Client: This site mixes aromatic rings and prolines with positive charges and exposed loop backbone. How does a binder cover the greasy parts without stripping water from polar groups and leaving them unpartnered? The target is the UPF0235 protein KGY41_05715 from Desulfovermiculus.

Target sequence: MYKADQCIQPQSQGCQIRIWVQPGAKKTELAGLYQGCIKVRLKAPPVDNKANRELVAFLAHTLGLKPRHIRLTSGQNSRKKIFHIQMDAQPDVSSLRRALCP

Starting minibinder, 92 residues: SGEGEGEEEEAERRARRRLRRMLRRYRRAYRRARRAGISPEDLKAIRQLIVFLRQALEDEEKVAEELESFREYVRNNPPERRALRLARRMLQ

A model of the two together, with the target as the first chain:
């Protein structure tokens, strides 16, 4: 069974987050934890650059970051996605956890 | 206990077979629609149905709920509803 701190891992100059996307939802929203990932219900259809851009925009808004600091590193065409969040200072994992797992 | 597990496993196998059949049919419909000169917007919508089903089969450990998720997806998205009707016509 996965915990929120397993979905968010500190890295050099930021952190890695694991996202599970449920596509085609009525609205975009955080949906708790799922299979070691932070689950996001995403309004966009399941695929292509538009869906990934909508997800990046949602994460940026949720975290108070600019979209350019959020980079998809794995899972462009799958429901399980891994992002790198670029941060200048030591990553505040607890703050990220509160924002992504309220 | 054993009976409940056997019924769940059978339902899981049925859902997986149905999703695979749907995926094959929609892939075939996509090819026919492309050859027929169907608009890029409609082709994209059929592709979205295909990707949804592919991801369900490849990414999910259990797929029994994915048929309802697919229905919700199509219900919530008019282009995909239209794409479903078009795909069915392509296979007739």
């Amino acid at each position: 069974m996965y915990k929120a701190d397993q979905c968010i891992q500190p890295q050099s100059q930021g952190c890695q987050i694991r996202i599970w996307v449920q596509p085609g939802a009525k609205k975009t929203e955080l949906a708790g934890l799922y299979q070691g990932c932070i689950k996001v219900r995403l309004k966009a259809p399941p695929v292509d650059n538009k869906a990934n851009r909508e997800l990046v925009a949602f994460l940026a808004h949720t975290l108070g970051l600019k979209p350019r600091h959020i980079r998809l590193t794995s899972g462009q065409n799958s429901r399980k996605k891994i992002f790198h969040i670029q941060m200048d200072a030591q990553p505040d994992v607890s703050s990220l956890r509160r924002a992504l797992c309220p | 206990s054993g009976e409940g597990e056997g019924e769940e496993e059978e339902a899981e196998r049925r859902a997986r077979r149905r999703l695979r059949r749907m995926l094959r049919r929609y892939r075939r419909a996509y090819r026919r629609a492309r050859r027929a000169g169907i608009s890029p917007e409609d082709l994209k919508a059929i592709r979205q149905l295909i990707v949804f089903l592919r991801q369900a089969l490849e990414d999910e450990e259990k797929v029994a709920e994915e048929l309802e998720s697919f229905r919700e997806y199509v219900r919530n998205n008019p282009p995909e509803r239209r794409a479903l009707r078009l795909a069915r016509r392509m296979l007739q």

Consultant: That depends on the shape and chemistry of each side chain. None of these binders has been made or assayed, so the structures and the effects on binding are all predictions.

Client: The first trial puts alanine in place of Glu60, in the loop after the binder's second helix. What happens?

Consultant: It is expected to hurt badly. Glu60 hydrogen-bonds to the target's Trp20 and Tyr34, rests against Trp20 and forms a salt bridge with Arg79. A methyl group supplies none of those polar links, which may be why no reliable binding position emerges in this background. The starting design remains the current lead.

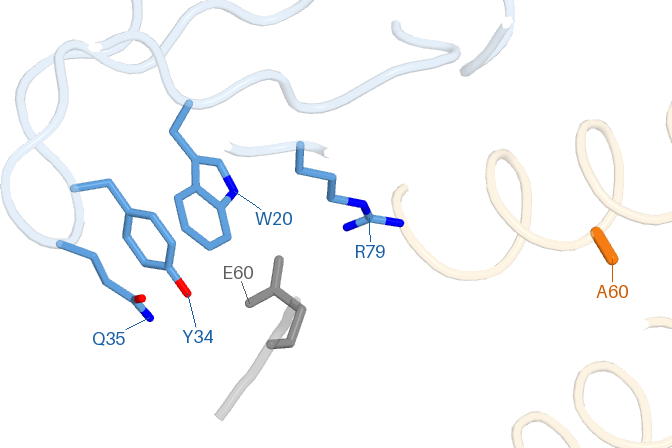
Alanine in place of Glu60, laid onto the earlier pose near Trp20, Tyr34 and Arg79, with the old side chain gray, the new one orange and target residues blue. These views use one predicted model apiece and draw its polar contacts as dashes; the discussion ignores those that don't recur across predictions.

Client: What about glycine in place of Glu80, in the fourth helix?

Consultant: Essentially no change is predicted, and the mutation is not kept. Glu80 only grazes the target's Pro45, and glycine makes no lasting contact. Elsewhere, the binder's Tyr73 gains contact with Pro23, while its Glu60 lets go of Trp20 and Tyr34, so those particular links appear dispensable.

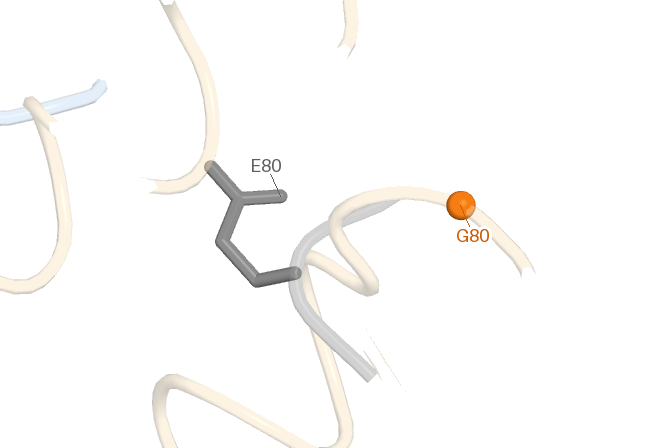
Glycine in place of Glu80, with the old binder laid onto the new pose and no target residue near enough to draw.

Client: And serine in place of Glu72, in the third helix?

Consultant: That is predicted to destabilize the complex severely, so Glu72 stays. Its carboxylate pairs with the target's Arg41. Serine is short and uncharged, and losing that salt bridge plausibly explains why the variant has no dependable placement.

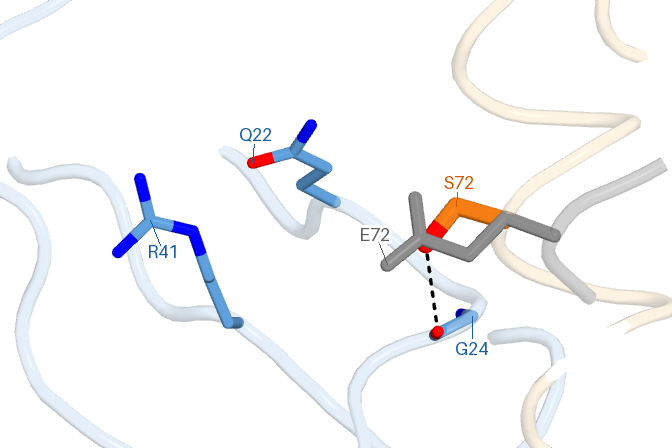
Serine in place of Glu72, with the target's Gln22, Gly24 and Arg41.

Client: How does methionine in place of Gln48, in the second helix, fare?

Consultant: It is expected neither to help nor to hurt, and is not adopted. Gln48 lies against the target's Pro45 and Val47 and hydrogen-bonds to the Val47 backbone; methionine keeps only the nonpolar contact with Val47. Farther along, the binder's Asp59 trades its Ser78 contact and Arg79 backbone bond for links to Tyr34 and Gln35. The gains and losses may simply cancel.

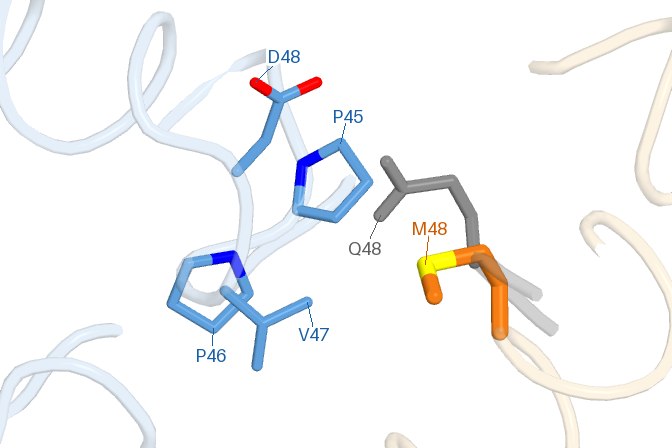
Methionine in place of Gln48, beside the target's Pro45, Pro46 and Val47.

Client: In the same helix, what does isoleucine in place of Arg54 do?

Consultant: The predicted stability is about the same, and the current lead stands. Neither side chain holds a steady contact with the target, which probably explains the indifference. Some neighboring bonds rearrange, with the binder's Gln55 gaining one to Arg79 and its Asp59 shifting toward Gln35, to no net benefit.

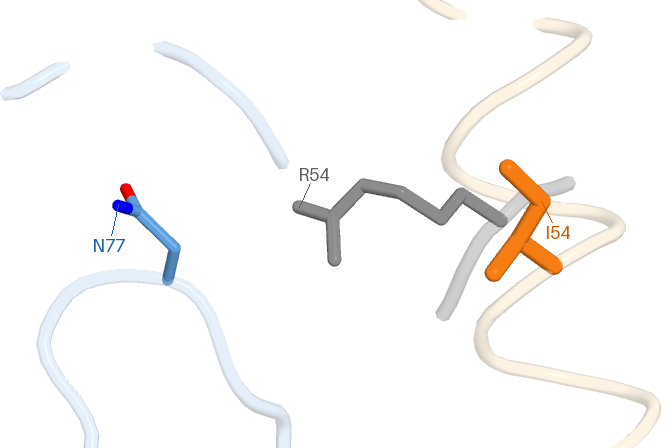
Isoleucine in place of Arg54, near the target's Asn77.

Client: Suppose we put phenylalanine in place of Glu72.

Consultant: Expect it to hurt greatly; it is discarded. The salt bridge to the target's Arg41 is again impossible, and the binder finds no convincing position. Since a small polar residue and a large aromatic one both fare poorly, the missing negative charge is the likeliest common cause.

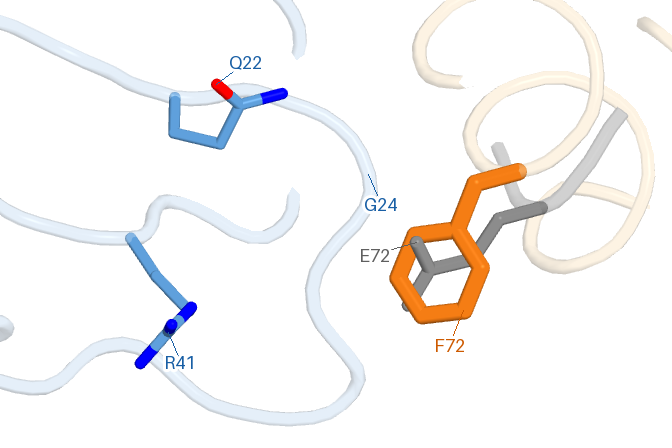
Phenylalanine in place of Glu72, with the target's Gln22, Gly24 and Arg41.

Client: What about tyrosine in place of Gln55, in the second helix?

Consultant: Strong destabilization of the complex is predicted, so glutamine stays. Gln55 hydrogen-bonds to the backbone of the target's Asn77 and lies along Arg79. The variant's placement is too uncertain to read, but a rigid ring probably cannot fit where the slender amide reaches the backbone.

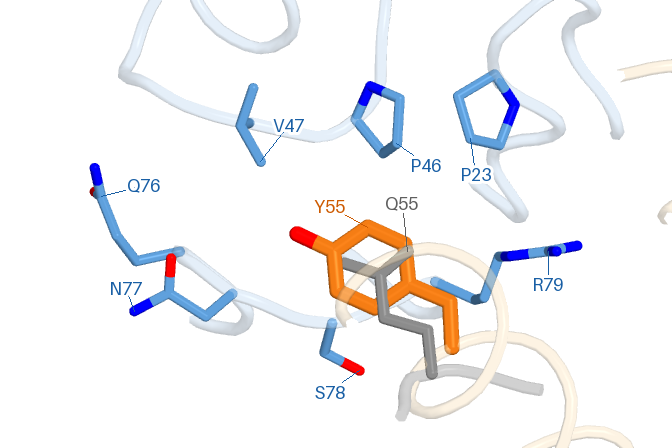
Tyrosine in place of Gln55, among target residues including Pro46, Asn77 and Arg79.

Client: And threonine in place of Glu61, in the loop after that helix?

Consultant: This is expected to help, and it becomes the current lead. Glu61 merely brushes the target's Gln35, whereas threonine settles against Trp20. The binder's Glu65 gains contact with Tyr34 and a salt bridge to Lys39, and its Gln55 bonds to Arg79. In exchange, its Asp59 loses the Ser78 contact and Arg79 backbone bond, and its Glu60 the bond to Trp20. A compact, neutral residue may let this acidic loop sit more comfortably.

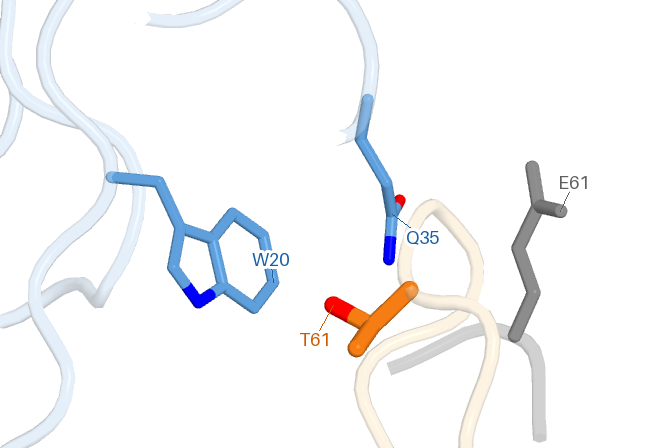
Threonine in place of Glu61, near the target's Trp20 and Gln35.

Client: On that background, what comes of phenylalanine in place of Gln48?

Consultant: It is predicted to stabilize the complex, and joins Thr61 in the current lead. Both old and new side chains touch the target's Pro45 and Val47, so the partners alone do not explain the gain. A broad, rigid ring may cover that nonpolar patch better than either glutamine or the flexible methionine.

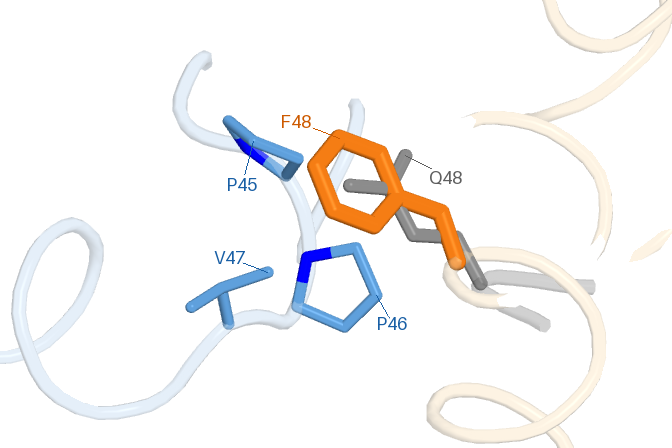
Phenylalanine in place of Gln48, beside the target's Pro45, Pro46 and Val47.

Client: With Thr61 and Phe48 present, what does alanine in place of Glu60 do?

Consultant: This time it is expected to help, and it is carried forward. In this background Glu60 has no stable target contact left to lose, while alanine nestles against the target's Trp20. The binder's Asp59 also meets Trp20 and regains Ser78 and the Arg79 backbone bond, though the Glu65 salt bridge to Lys39 and the Tyr73 contact with Pro46 disappear. The same mutation apparently removes a working side chain in the starting design and an idle charge here.

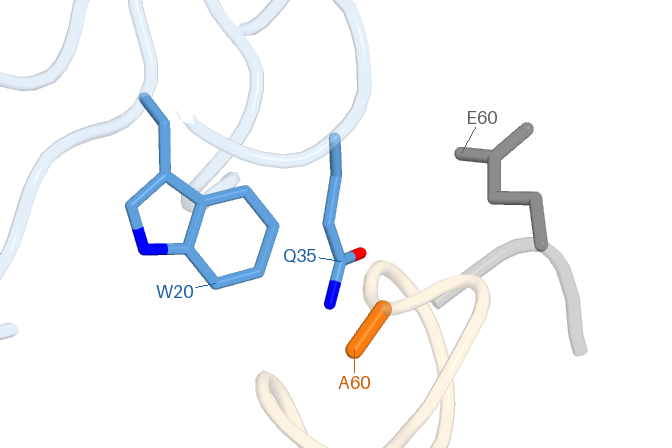
Alanine in place of Glu60, with the old binder laid onto the new pose near the target's Trp20 and Gln35.

Client: What about glutamate in place of Asp59, in the second helix?

Consultant: It is predicted to destabilize the complex sharply, and is dropped. Asp59 fits against the target's Trp20, Ser78 and Arg79 and hydrogen-bonds to the Arg79 backbone. Glutamate keeps the charge yet yields no trustworthy arrangement, suggesting that one extra methylene pushes the carboxylate out of position.

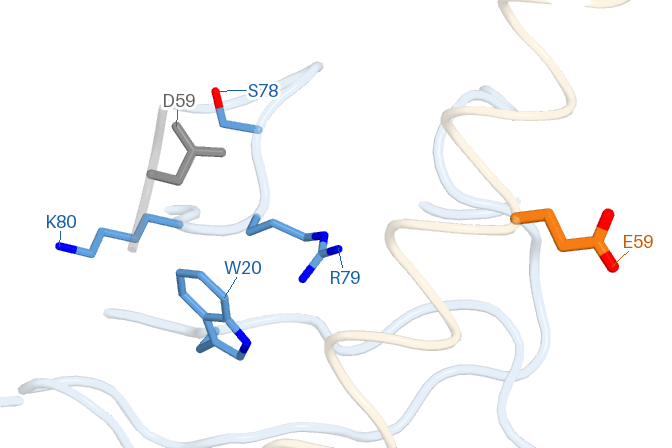
Glutamate in place of Asp59, laid onto the earlier pose near the target's Trp20, Ser78 and Arg79.

Client: How about methionine in place of Glu66, in the third helix?

Consultant: That is expected to hurt a great deal, so Glu66 remains. In the current lead it touches the target's Trp20, hydrogen-bonds to Tyr34 and pairs with Arg79, much as Glu60 does in the starting design. Methionine has similar reach but no carboxylate, probably the reason it leaves the binding position unresolved.

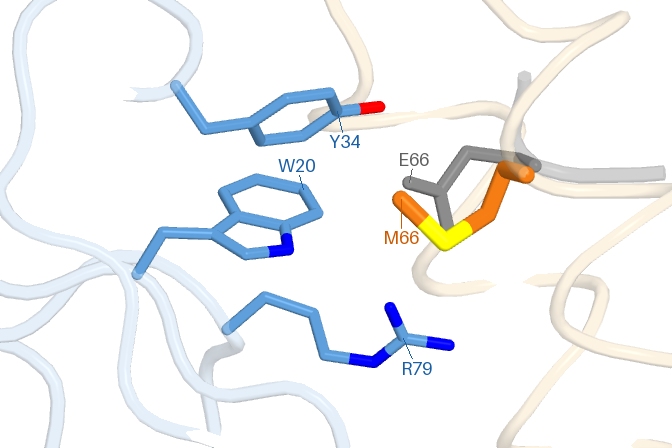
Methionine in place of Glu66, laid onto the earlier pose near the target's Trp20, Tyr34 and Arg79.

Client: And tyrosine in place of Glu66?

Consultant: The complex is predicted to be heavily destabilized, and the current lead is unchanged. Tyrosine can hydrogen-bond, but it is bulky and cannot form the salt bridge to the target's Arg79. No credible placement appears here either, so both replacements point toward a need for the acid.

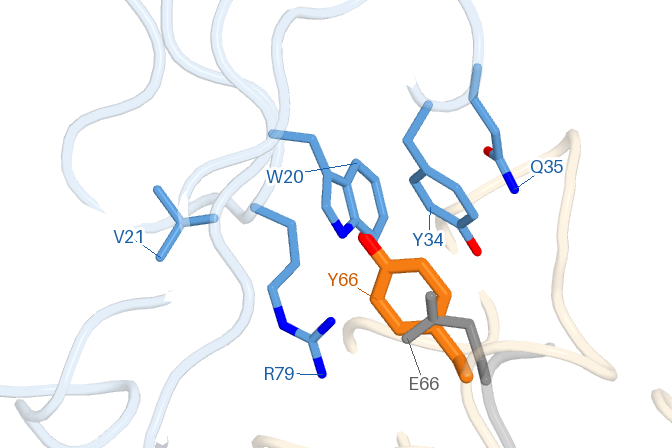
Tyrosine in place of Glu66, laid onto the earlier pose near target residues including Trp20, Tyr34 and Arg79.

Client: What happens with leucine in place of Phe52, in the second helix?

Consultant: It is expected to hurt severely and is set aside. Phe52 lies against the target's Pro23 and Arg79, and its backbone hydrogen-bonds to Arg79. Leucine is also hydrophobic, yet the binder's position becomes uncertain. A flat aromatic face probably suits the proline ring and arginine better than a smaller, branched chain does.

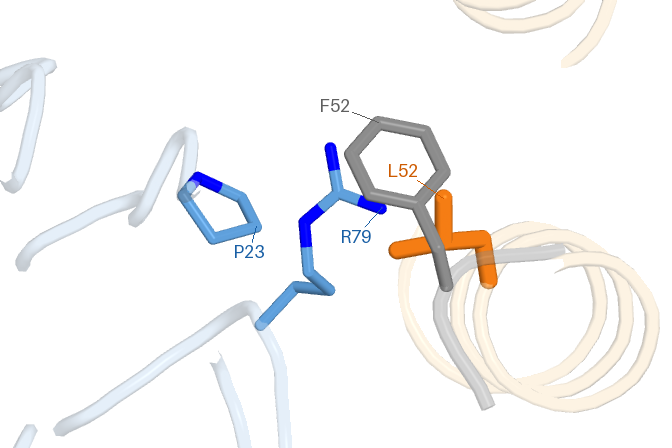
Leucine in place of Phe52, with the target's Pro23 and Arg79.

Client: And arginine in place of Tyr73, in the third helix?

Consultant: The prediction is a large destabilization of the complex, so tyrosine stays. Its ring rests on the target's Gly24, where the lack of a side chain exposes the backbone. Arginine gives no well-defined complex, perhaps because it exchanges that flat cover for a positive charge near a basic surface.

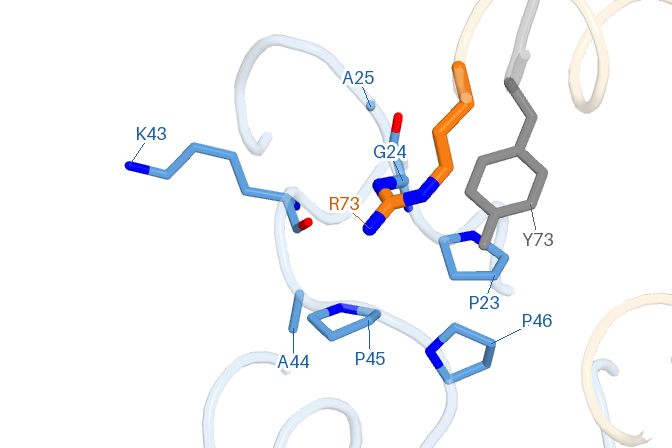
Arginine in place of Tyr73, among target residues including Pro23, Gly24 and Lys43.

Client: What about glutamate in place of Thr61, restoring the original residue?

Consultant: That is expected to hurt badly, and it is not kept. Thr61 now hydrogen-bonds to the target's Gln35 through its backbone, which glutamate could also do, so that contact does not explain why the variant cannot be placed reliably. The starting design accommodates Glu61, but the altered loop may have less tolerance for a long, charged side chain.

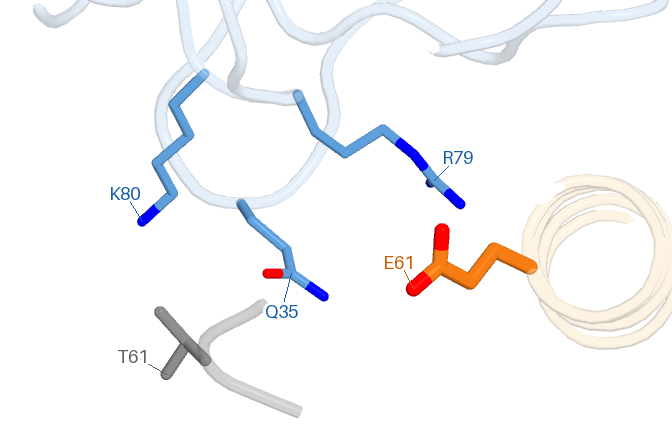
Glutamate in place of Thr61, laid onto the earlier pose near the target's Gln35, Arg79 and Lys80.

Client: Which design is best overall?

Consultant: The one carrying Phe48, Ala60 and Thr61. It has a confidently modelled interface and is predicted to bind far better than the starting design.

Final sequence: SGEGEGEEEEAERRARRRLRRMLRRYRRAYRRARRAGISPEDLKAIRFLIVFLRQALEDATKVAEELESFREYVRNNPPERRALRLARRMLQ

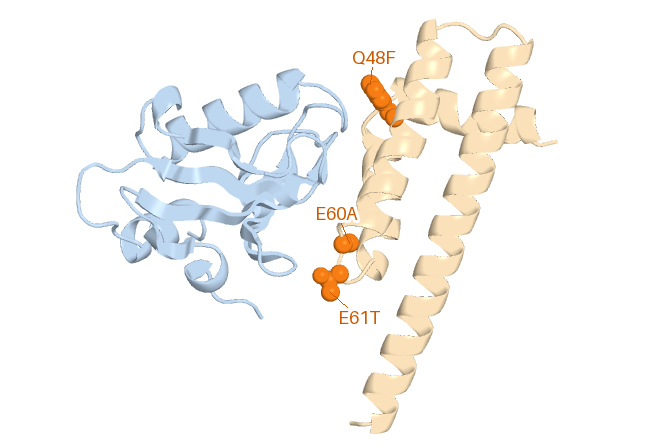
The whole final complex, with the target pale blue, the binder pale orange and side chains that differ from the start as orange spheres.

Client: So what does this target want from a binder?

Consultant: The predictions favor aromatic rings over its prolines and glycine: the binder's Phe48 on Pro45, Pro46 and Val47, its Phe52 on Pro23 and Arg79, and its Tyr73 on Gly24. They favor acids facing the target's arginines, with Glu66 at Arg79 and Glu72 at Arg41. The loop backbone calls for polar groups of the proper reach, the binder's Gln55 at the target's Asn77 and its Asp59 at Arg79. Near the target's Trp20 and Gln35, small neutral residues suit binder positions 60 and 61, although alanine at 60 is favored only with the other two mutations present.

Binder positions 54 and 80 seem to matter little. The predictions argue against neutralizing Glu66 or Glu72, lengthening Asp59, putting a bulky ring at 55, exchanging the rings at 52 and 73 for leucine and arginine respectively, or returning glutamate to 61.